Designing a nanobody against a Hymenobacter DUF4304 protein

A lone proline marks one edge of the binding site on this target, a DUF4304 domain-containing protein from Hymenobacter. The rest of the site is mostly two helices and the N-terminal tail. Every structure here is a computed model, and every effect on binding is inferred from such models rather than measured.

The target sequence is: MDNSLNTKRDLVKLLDSLLAPHGFERRKDDWYRDNGACVSVIGLAKSLYGGQFSISLAFLLKDVEPGLLPFPAFHLCHFRKALQFVVPNPQELKVALDLESPMGSIQRIQLITQAVTEVAVPTILQFNSERGIAQQIATNEDFEPYCELSLKLALERGGYLTREDLKLDL

The starting nanobody is: DVQLVESGGGLVQPGGSLRLSCAASESSFSLYITAWYRQGPGEQRELVAVILTDGTTNYADSVKGRFTISRDNAKNMVYLLMSNLRPEDTAVYYCNRLNYGPWGQGTQVTVSS

Structure prediction before any mutation:
């Protein structure tokens, strides 16, 4: 009998194997790493029906919400973005994360590993300081819509961005 | 970075068996998913087997039921036991961390009558 990748538990085991070497620590379906000014988070969620899963990236800026440390609930993080909006081949990742798709287990493992280790981890770990986050907002127009208001206010107070840059006077 | 050295290749008749070995230079090797790949003449390198850090194994369909990947963490070794070998299994076999860039020299497996 092959060791198929066909349950949520199988995905969790794979993600543990991929993320633990990068310093992430799991609580339920979320993986956390202390990362400078932030806590970095990678989360796994199942869609309502079928075998479809999604992987999402998040961070929490520690000084804004220290009471949520060390393991902030994913939905309370200051930035949240689905990995499918970050990877170059989102449909390929979507199929790999659909455990009812006909994709073979080794191909599925290879694609998820590539997306997690080559894209998700480097992407979320770059957000480790207020200055770096502000620079990302200034240079990447697709970043700001995923940021919570409390994060934007902290960056404006730090002098890194204007209120217009953060769209605070709308 | 961990250095990985493959060994155990050779010439074998169809239906025969070989055991490949992958020796790691550092004990941190067991913290990573380890994989065997192969590259036949004129072909792209393909993934044939993986072993997760908890010992869970997965195989390409072309080798399932014939190949067995295993690990001995105390010895920093990963193995590939290949059984019922076919001419199409002829390739250079590589051991590496899954989706990691640097490659070793590999070990040649030739299945021929």
């Amino acid at each position: 009998m092959d060791n198929s990748l066909n349950t949520k538990r199988d995905l969790v085991k794979l993600l543990d194997s991929l993320l633990a070497p990068h310093g992430f620590e799991r609580r339920k379906d979320d993986w956390y790493r202390d990362n400078g000014a932030c806590v970095s988070v990678i989360g796994l969620a199942k869609s309502l029906y079928g075998g479809q899963f999604s992987i999402s990236l998040a961070f929490l800026l520690k000084d804004v919400e220290p009471g949520l440390l060390p393991f902030p609930a994913f939905h309370l993080c200051h930035f949240r973005k689905a990995l499918q909006f970050v990877v170059p081949n989102p449909q390929e990742l979507k199929v790999a994360l659909d455990l009812e798709s006909p994709m073979g287990s080794i191909q599925r493992i290879q694609l998820i590993t590539q997306a997690v280790t080559e894209v998700a981890v480097p992407t979320i770990l770059q957000f480790n300081s207020e200055r770096g986050i502000a620079q990302q907002i200034a240079t990447n127009e697709d970043f700001e819509p995923y940021c919570e208001l409390s994060l934007k206010l902290a960056l404006e107070r730090g002098g890194y961005l204007t209120r217009e840059d953060l769209k605070l006077d709308l | 970075d961990v250095q990985l050295v493959e060994s155990g290749g050779g010439l074998v008749q169809p239906g025969g068996s070989l055991r490949l070995s992958c020796a790691a230079s550092e004990s941190s090797f067991s913290l990573y998913i380890t994989a065997w790949y192969r590259q036949g003449p004129g072909e792209q390198r393909e993934l044939v087997a993986v072993i997760l850090t908890d010992g869970t194994t997965n195989y390409a369909d072309s080798v399932k039921g014939r190949f067995t990947i295993s690990r001995d963490n105390a010895k920093n070794m990963v193995y590939l036991l290949m059984s019922n070998l076919r001419p199409e299994d002829t390739a250079v076999y590589y051991c590496n961390r899954l989706n990691y860039g640097p490659w070793g020299q590999g070990t040649q497996v030739t299945v021929s009558s």

Numbering runs sequentially along each chain, without an antibody scheme. Mutations are always in the binder, and each round is compared with the baseline, the best design so far.

Q: What happens when I33L, Y59T, L98F and N99E are made together?

A: The modelled interaction gets much weaker. In the baseline, I33 of CDR1 rests against target S17 and L18, and Y59 of CDR2 grazes target S105 and I106. In CDR3, L98 and N99 lean on target T113, with N99 also hydrogen-bonding to the target's Q110 backbone. The variant has no reliable docked position, so its contacts cannot be read or the loss traced to one mutation.

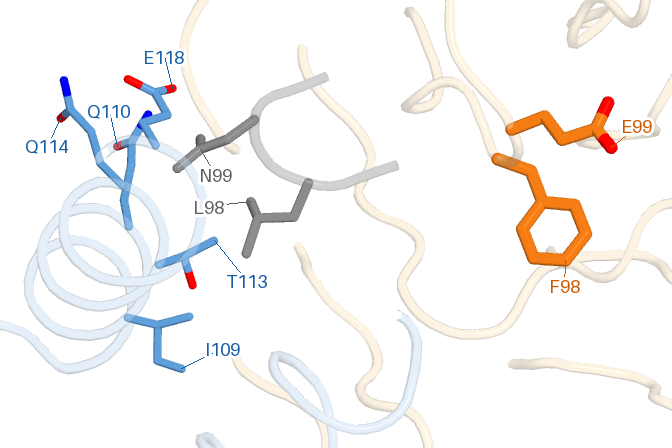
N99E and L98F overlaid on the earlier pose near target Q110, T113 and E118, with old side chains gray, new ones orange and target residues blue. The close-ups each come from a single predicted structure, whose polar contacts are dashed; some don't hold up in repeat predictions, and the text doesn't count them.

Q: How does the combination L31Y, I33Q, D54I and L98M fare?

A: It brings a large predicted loss, again without a trustworthy pose. D54I removes the CDR2 charge that pairs with target K13, and I33Q puts a polar amide where a hydrocarbon meets target L18. Either could matter, but neither is separated from the changes at L98, beside target T113, and L31, near target P21.

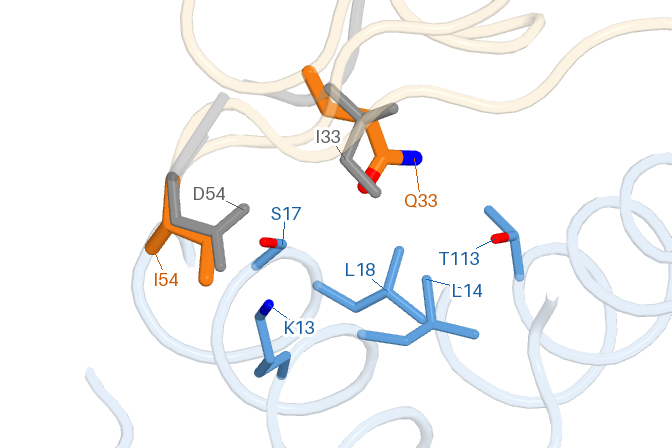
I33Q and D54I overlaid on the earlier pose, with target K13, L14, S17 and L18.

Q: What does N58Y do in CDR2?

A: It is predicted to strengthen binding greatly. The asparagine hydrogen-bonds to the target's N3 backbone and S105 while touching I109. Tyrosine gives up those bonds, keeps I109 and lies along target N3, S4 and L5. Its broad ring probably bridges tail and helix better than a small amide can. Elsewhere, binder L52 reaches target K13, and binder N99 trades target Q110 and T113 for a hydrogen bond to E118. Y58 enters the baseline.

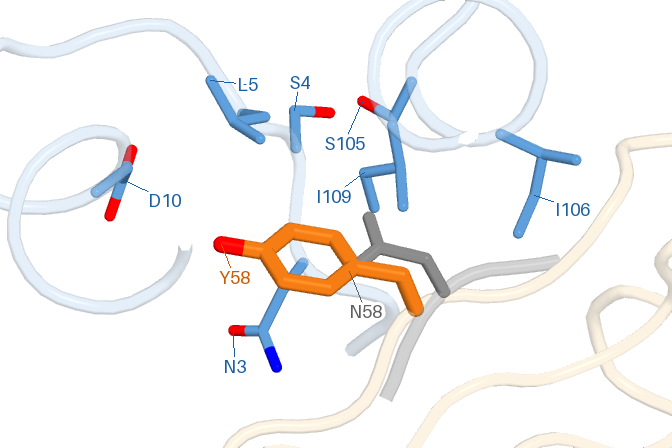
N58Y with target N3, S4, L5, S105 and I109.

Q: What comes of L52H, also in CDR2?

A: The prediction is that it is very harmful. Leucine lies against target K13, L14 and S17. Histidine hydrogen-bonds to the K13 backbone and S17 but leaves L14. Binder Y32 also loses target A20 and P21, and binder T53 loses its backbone bond to target S17. The new polar bonds apparently cannot replace a snug nonpolar fit.

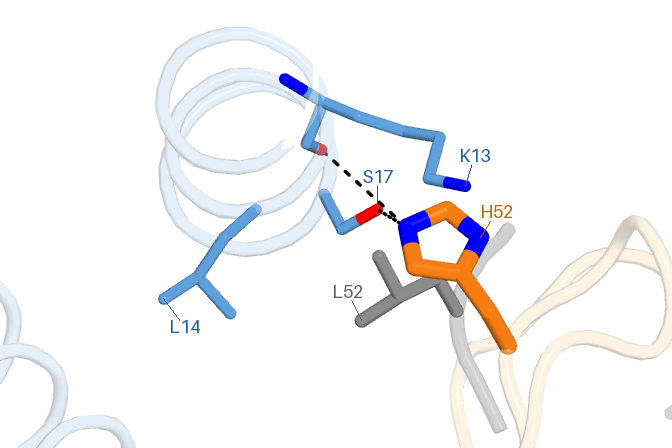
L52H with target K13, L14 and S17.

Q: What is the effect of T56Q, T57S, Y58N and Y100H together?

A: A large loss is predicted. N58 hydrogen-bonds to target S4 and S105 but no longer covers the tail. S57 lacks threonine's backbone bond to target N3, Q56 only skims the surface, and H100 in CDR3 leaves target H22. Given the earlier gain from N58Y, its reversal is the likeliest cause, though the others may contribute.

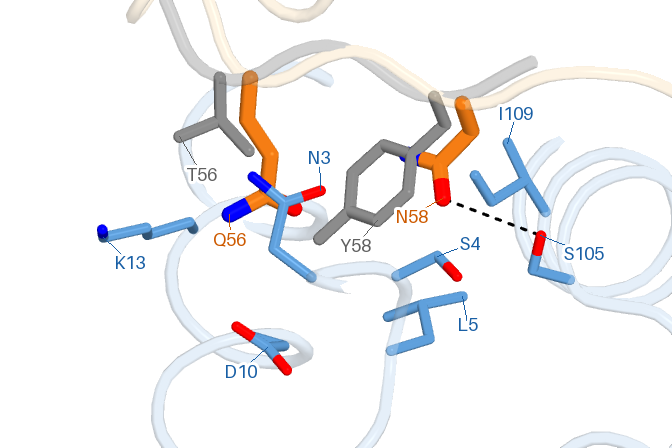
Y58N and T56Q with target N3, S4, L5, K13, S105 and I109.

Q: How does the design respond to L31R in CDR1?

A: The mutation is predicted to be harmless but no help. Leucine has no lasting contact here, and arginine only brushes target P21, while binder Y32 slips off target A20. A position on the rim plausibly tolerates either side chain. The baseline keeps leucine.

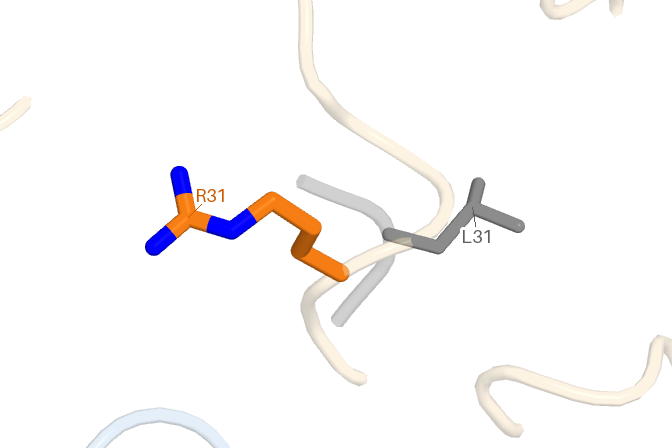
L31R, with no target residue near enough to draw.

Q: What follows from T56S in CDR2?

A: The modelled interaction gets weaker. Both residues make only glancing contact with target N3 and K13, and the variant even adds contacts from binder D54 to target K13 and binder Y59 to target D2. The contacts do not explain the loss; threonine's branched side chain may help hold the loop's shape.

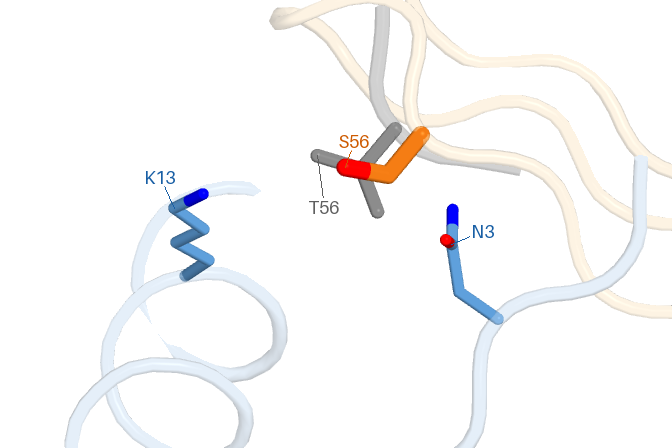
T56S with target N3 and K13.

Q: Where does G101T in CDR3 take the design?

A: It gives a predicted gain. Neither residue holds on to the target, so the effect seems indirect, perhaps through a less flexible loop. Binder V50 regains target I106, binder N99 returns to target T113, and the binder's G65 backbone bonds to target D2. Meanwhile binder Y32, D54 and Y100 lose their links to target A20, K13 and H22, respectively. T101 is carried forward.

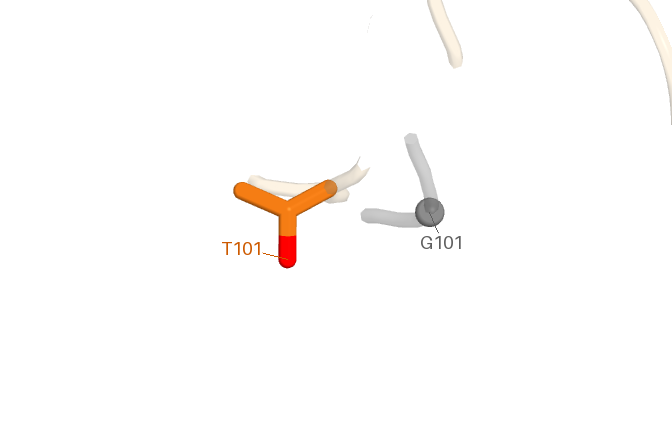
G101T with the old binder overlaid on the new pose and no target residue near enough to draw.

Q: What does N99L do to this baseline?

A: It is predicted to weaken binding. Asparagine sits against target T113, whereas leucine lies against Q114 and E118, where a charged carboxylate may be a poor neighbor for it. The salt bridge from binder D54 to target K13 returns, as does binder Y100's contact with target H22, but the recent links to target I106 and D2 go. The baseline keeps N99.

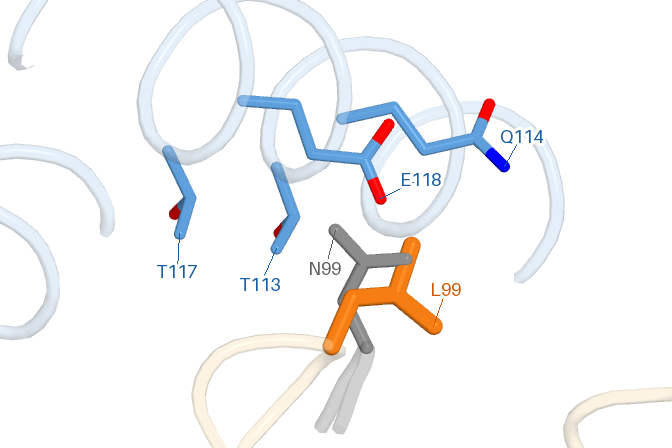
N99L with target T113, Q114, T117 and E118.

Q: And Y59D in CDR2?

A: The modelled interaction stays about the same. Tyrosine grazes target M1, D2 and I106, and aspartate grazes only I106. Unlike its neighbor at 58, this ring seems to contribute little. Y59 stays.

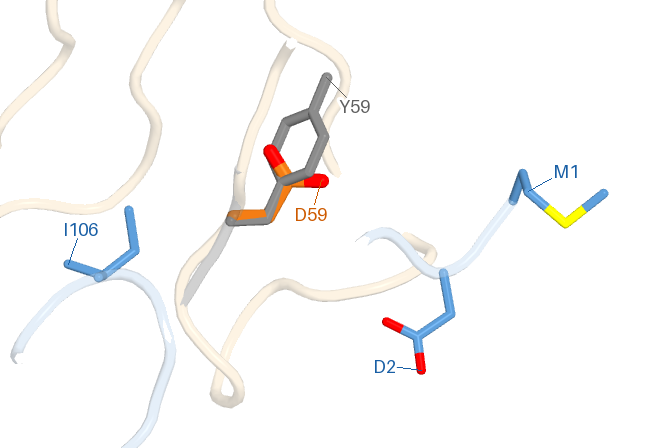
Y59D with target M1, D2 and I106.

Q: How do L31R, T34R, N99L and Y100G work as a set?

A: Together they are predicted to be helpful. R31 hydrogen-bonds to the target's P21 backbone, and L99 now lies against target T113 and Q114, away from E118. Binder positions 34 and 100 have no stable target contact before or after. Since L31R alone was neutral and N99L alone a predicted loss, the new residues at 34 and 100 may change how the loops sit, but no single mutation can be credited. All four join the baseline.

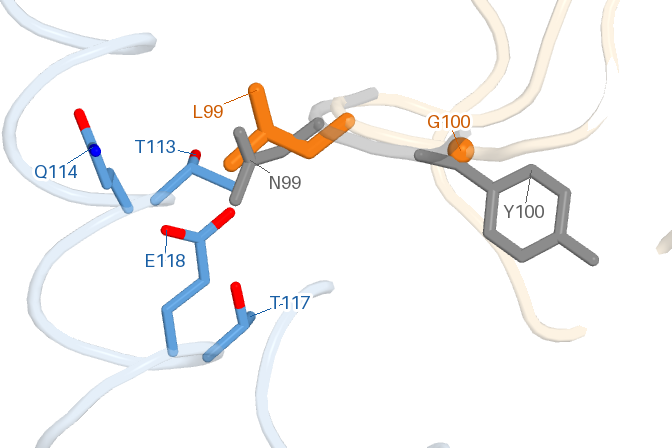
N99L and Y100G with target T113, Q114, T117 and E118.

Q: What does I33F bring to CDR1?

A: Predicted binding weakens sharply. Phenylalanine keeps isoleucine's contacts with target S17 and L18 and adds L14. However, binder Y32 loses target P21, binder L52 loses target K13, and binder T53 loses its backbone bond to target S17. The ring may be too bulky, pushing nearby residues off the helix.

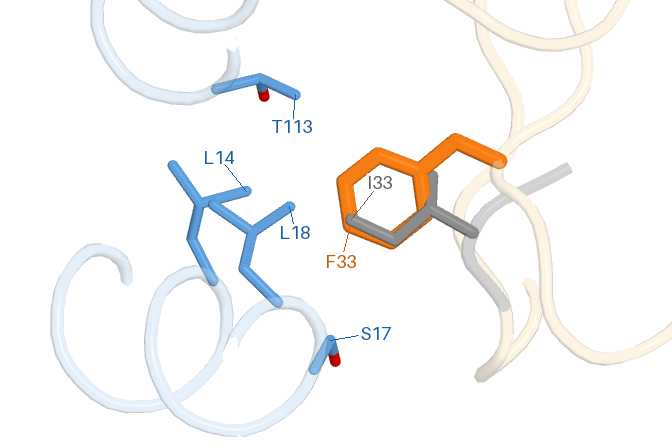
I33F with target L14, S17, L18 and T113.

Q: What happens with Y58W?

A: The result is a predicted loss. Tryptophan keeps tyrosine's partners and reaches target D10 and L14 as well, and binder L52, A60 and K64 add contacts. Yet binder V50 leaves target I106, and binder T53 again loses its backbone bond to target S17. The larger ring seems to shift the binder, so touching more residues need not mean fitting better.

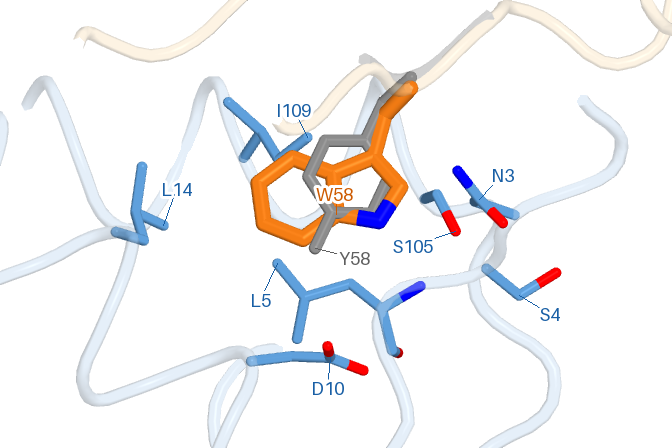
Y58W with target N3, S4, L5, D10, L14 and I109.

Q: What does R31L do in the present setting?

A: No real change is predicted. The hydrogen bond to the target's P21 backbone gives way to light contact with S17 and P21. That bond therefore seems dispensable, and R31 an unlikely source of the four-mutation gain. The baseline retains arginine.

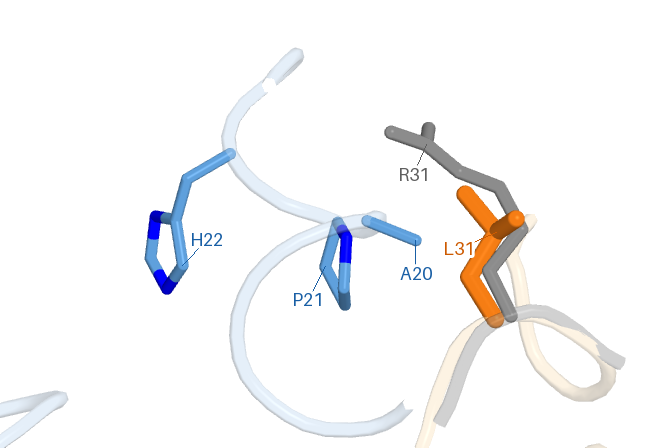
R31L with target A20, P21 and H22.

Q: What comes of combining R31L, R34M, Y58N and L99N?

A: The set is predicted to be very harmful. N58 bonds to target S105 and touches I109 but abandons N3, S4 and L5. N99 keeps target T113 without Q114, L31 loses the bond to target P21, and M34, like arginine, stays clear of the target. R31L alone was neutral, and losing Y58 is the leading suspect, although positions 34 and 99 may share the cost.

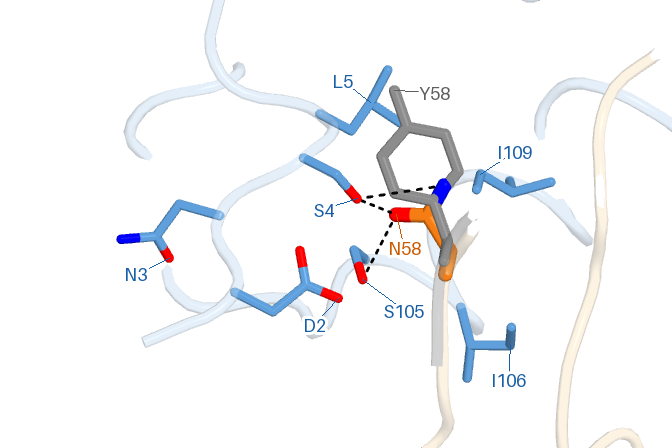
Y58N with target N3, S4, L5, S105 and I109.

The best design overall carries L31R, T34R, N58Y, N99L, Y100G and G101T. It has a confidently modelled interface and is predicted to bind far better than the start.

Its sequence is: DVQLVESGGGLVQPGGSLRLSCAASESSFSRYIRAWYRQGPGEQRELVAVILTDGTTYYADSVKGRFTISRDNAKNMVYLLMSNLRPEDTAVYYCNRLLGTPWGQGTQVTVSS

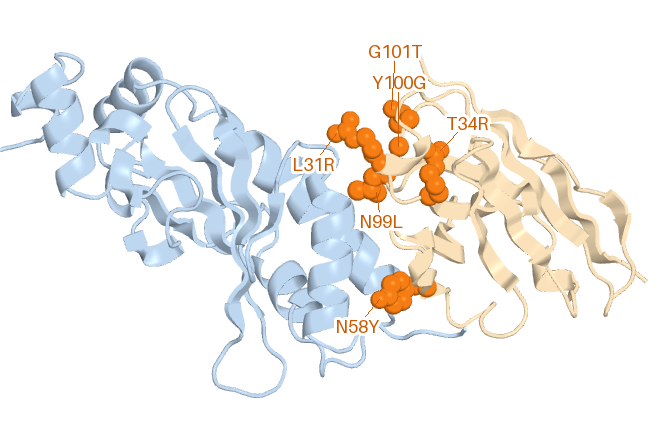
The final complex, with the target pale blue, the binder pale orange and the side chains that differ from the start as orange spheres.

For this target, the predictions most clearly favor tyrosine at binder position 58, spanning the target's N3 to L5 and I109; asparagine appears too small and tryptophan too large. Along the target helix from K13 to L18, they favor the medium-sized aliphatic residues I33 and L52, with T53 hydrogen-bonding to target S17 and Y32 against target P21. The other helix is met by mostly nonpolar side chains: binder L47 and V50 at target I106, and binder L98 and L99 at target T113.

The models also favor threonine at binder positions 56 and 101, despite little direct contact, and leucine at 99 only within the set that includes R34 and G100. Binder positions 31 and 59 tolerate the swaps tried singly. The predictions argue against phenylalanine at 33, histidine at 52 and, more generally, added bulk or hydrogen bonds that come at the expense of the surrounding fit.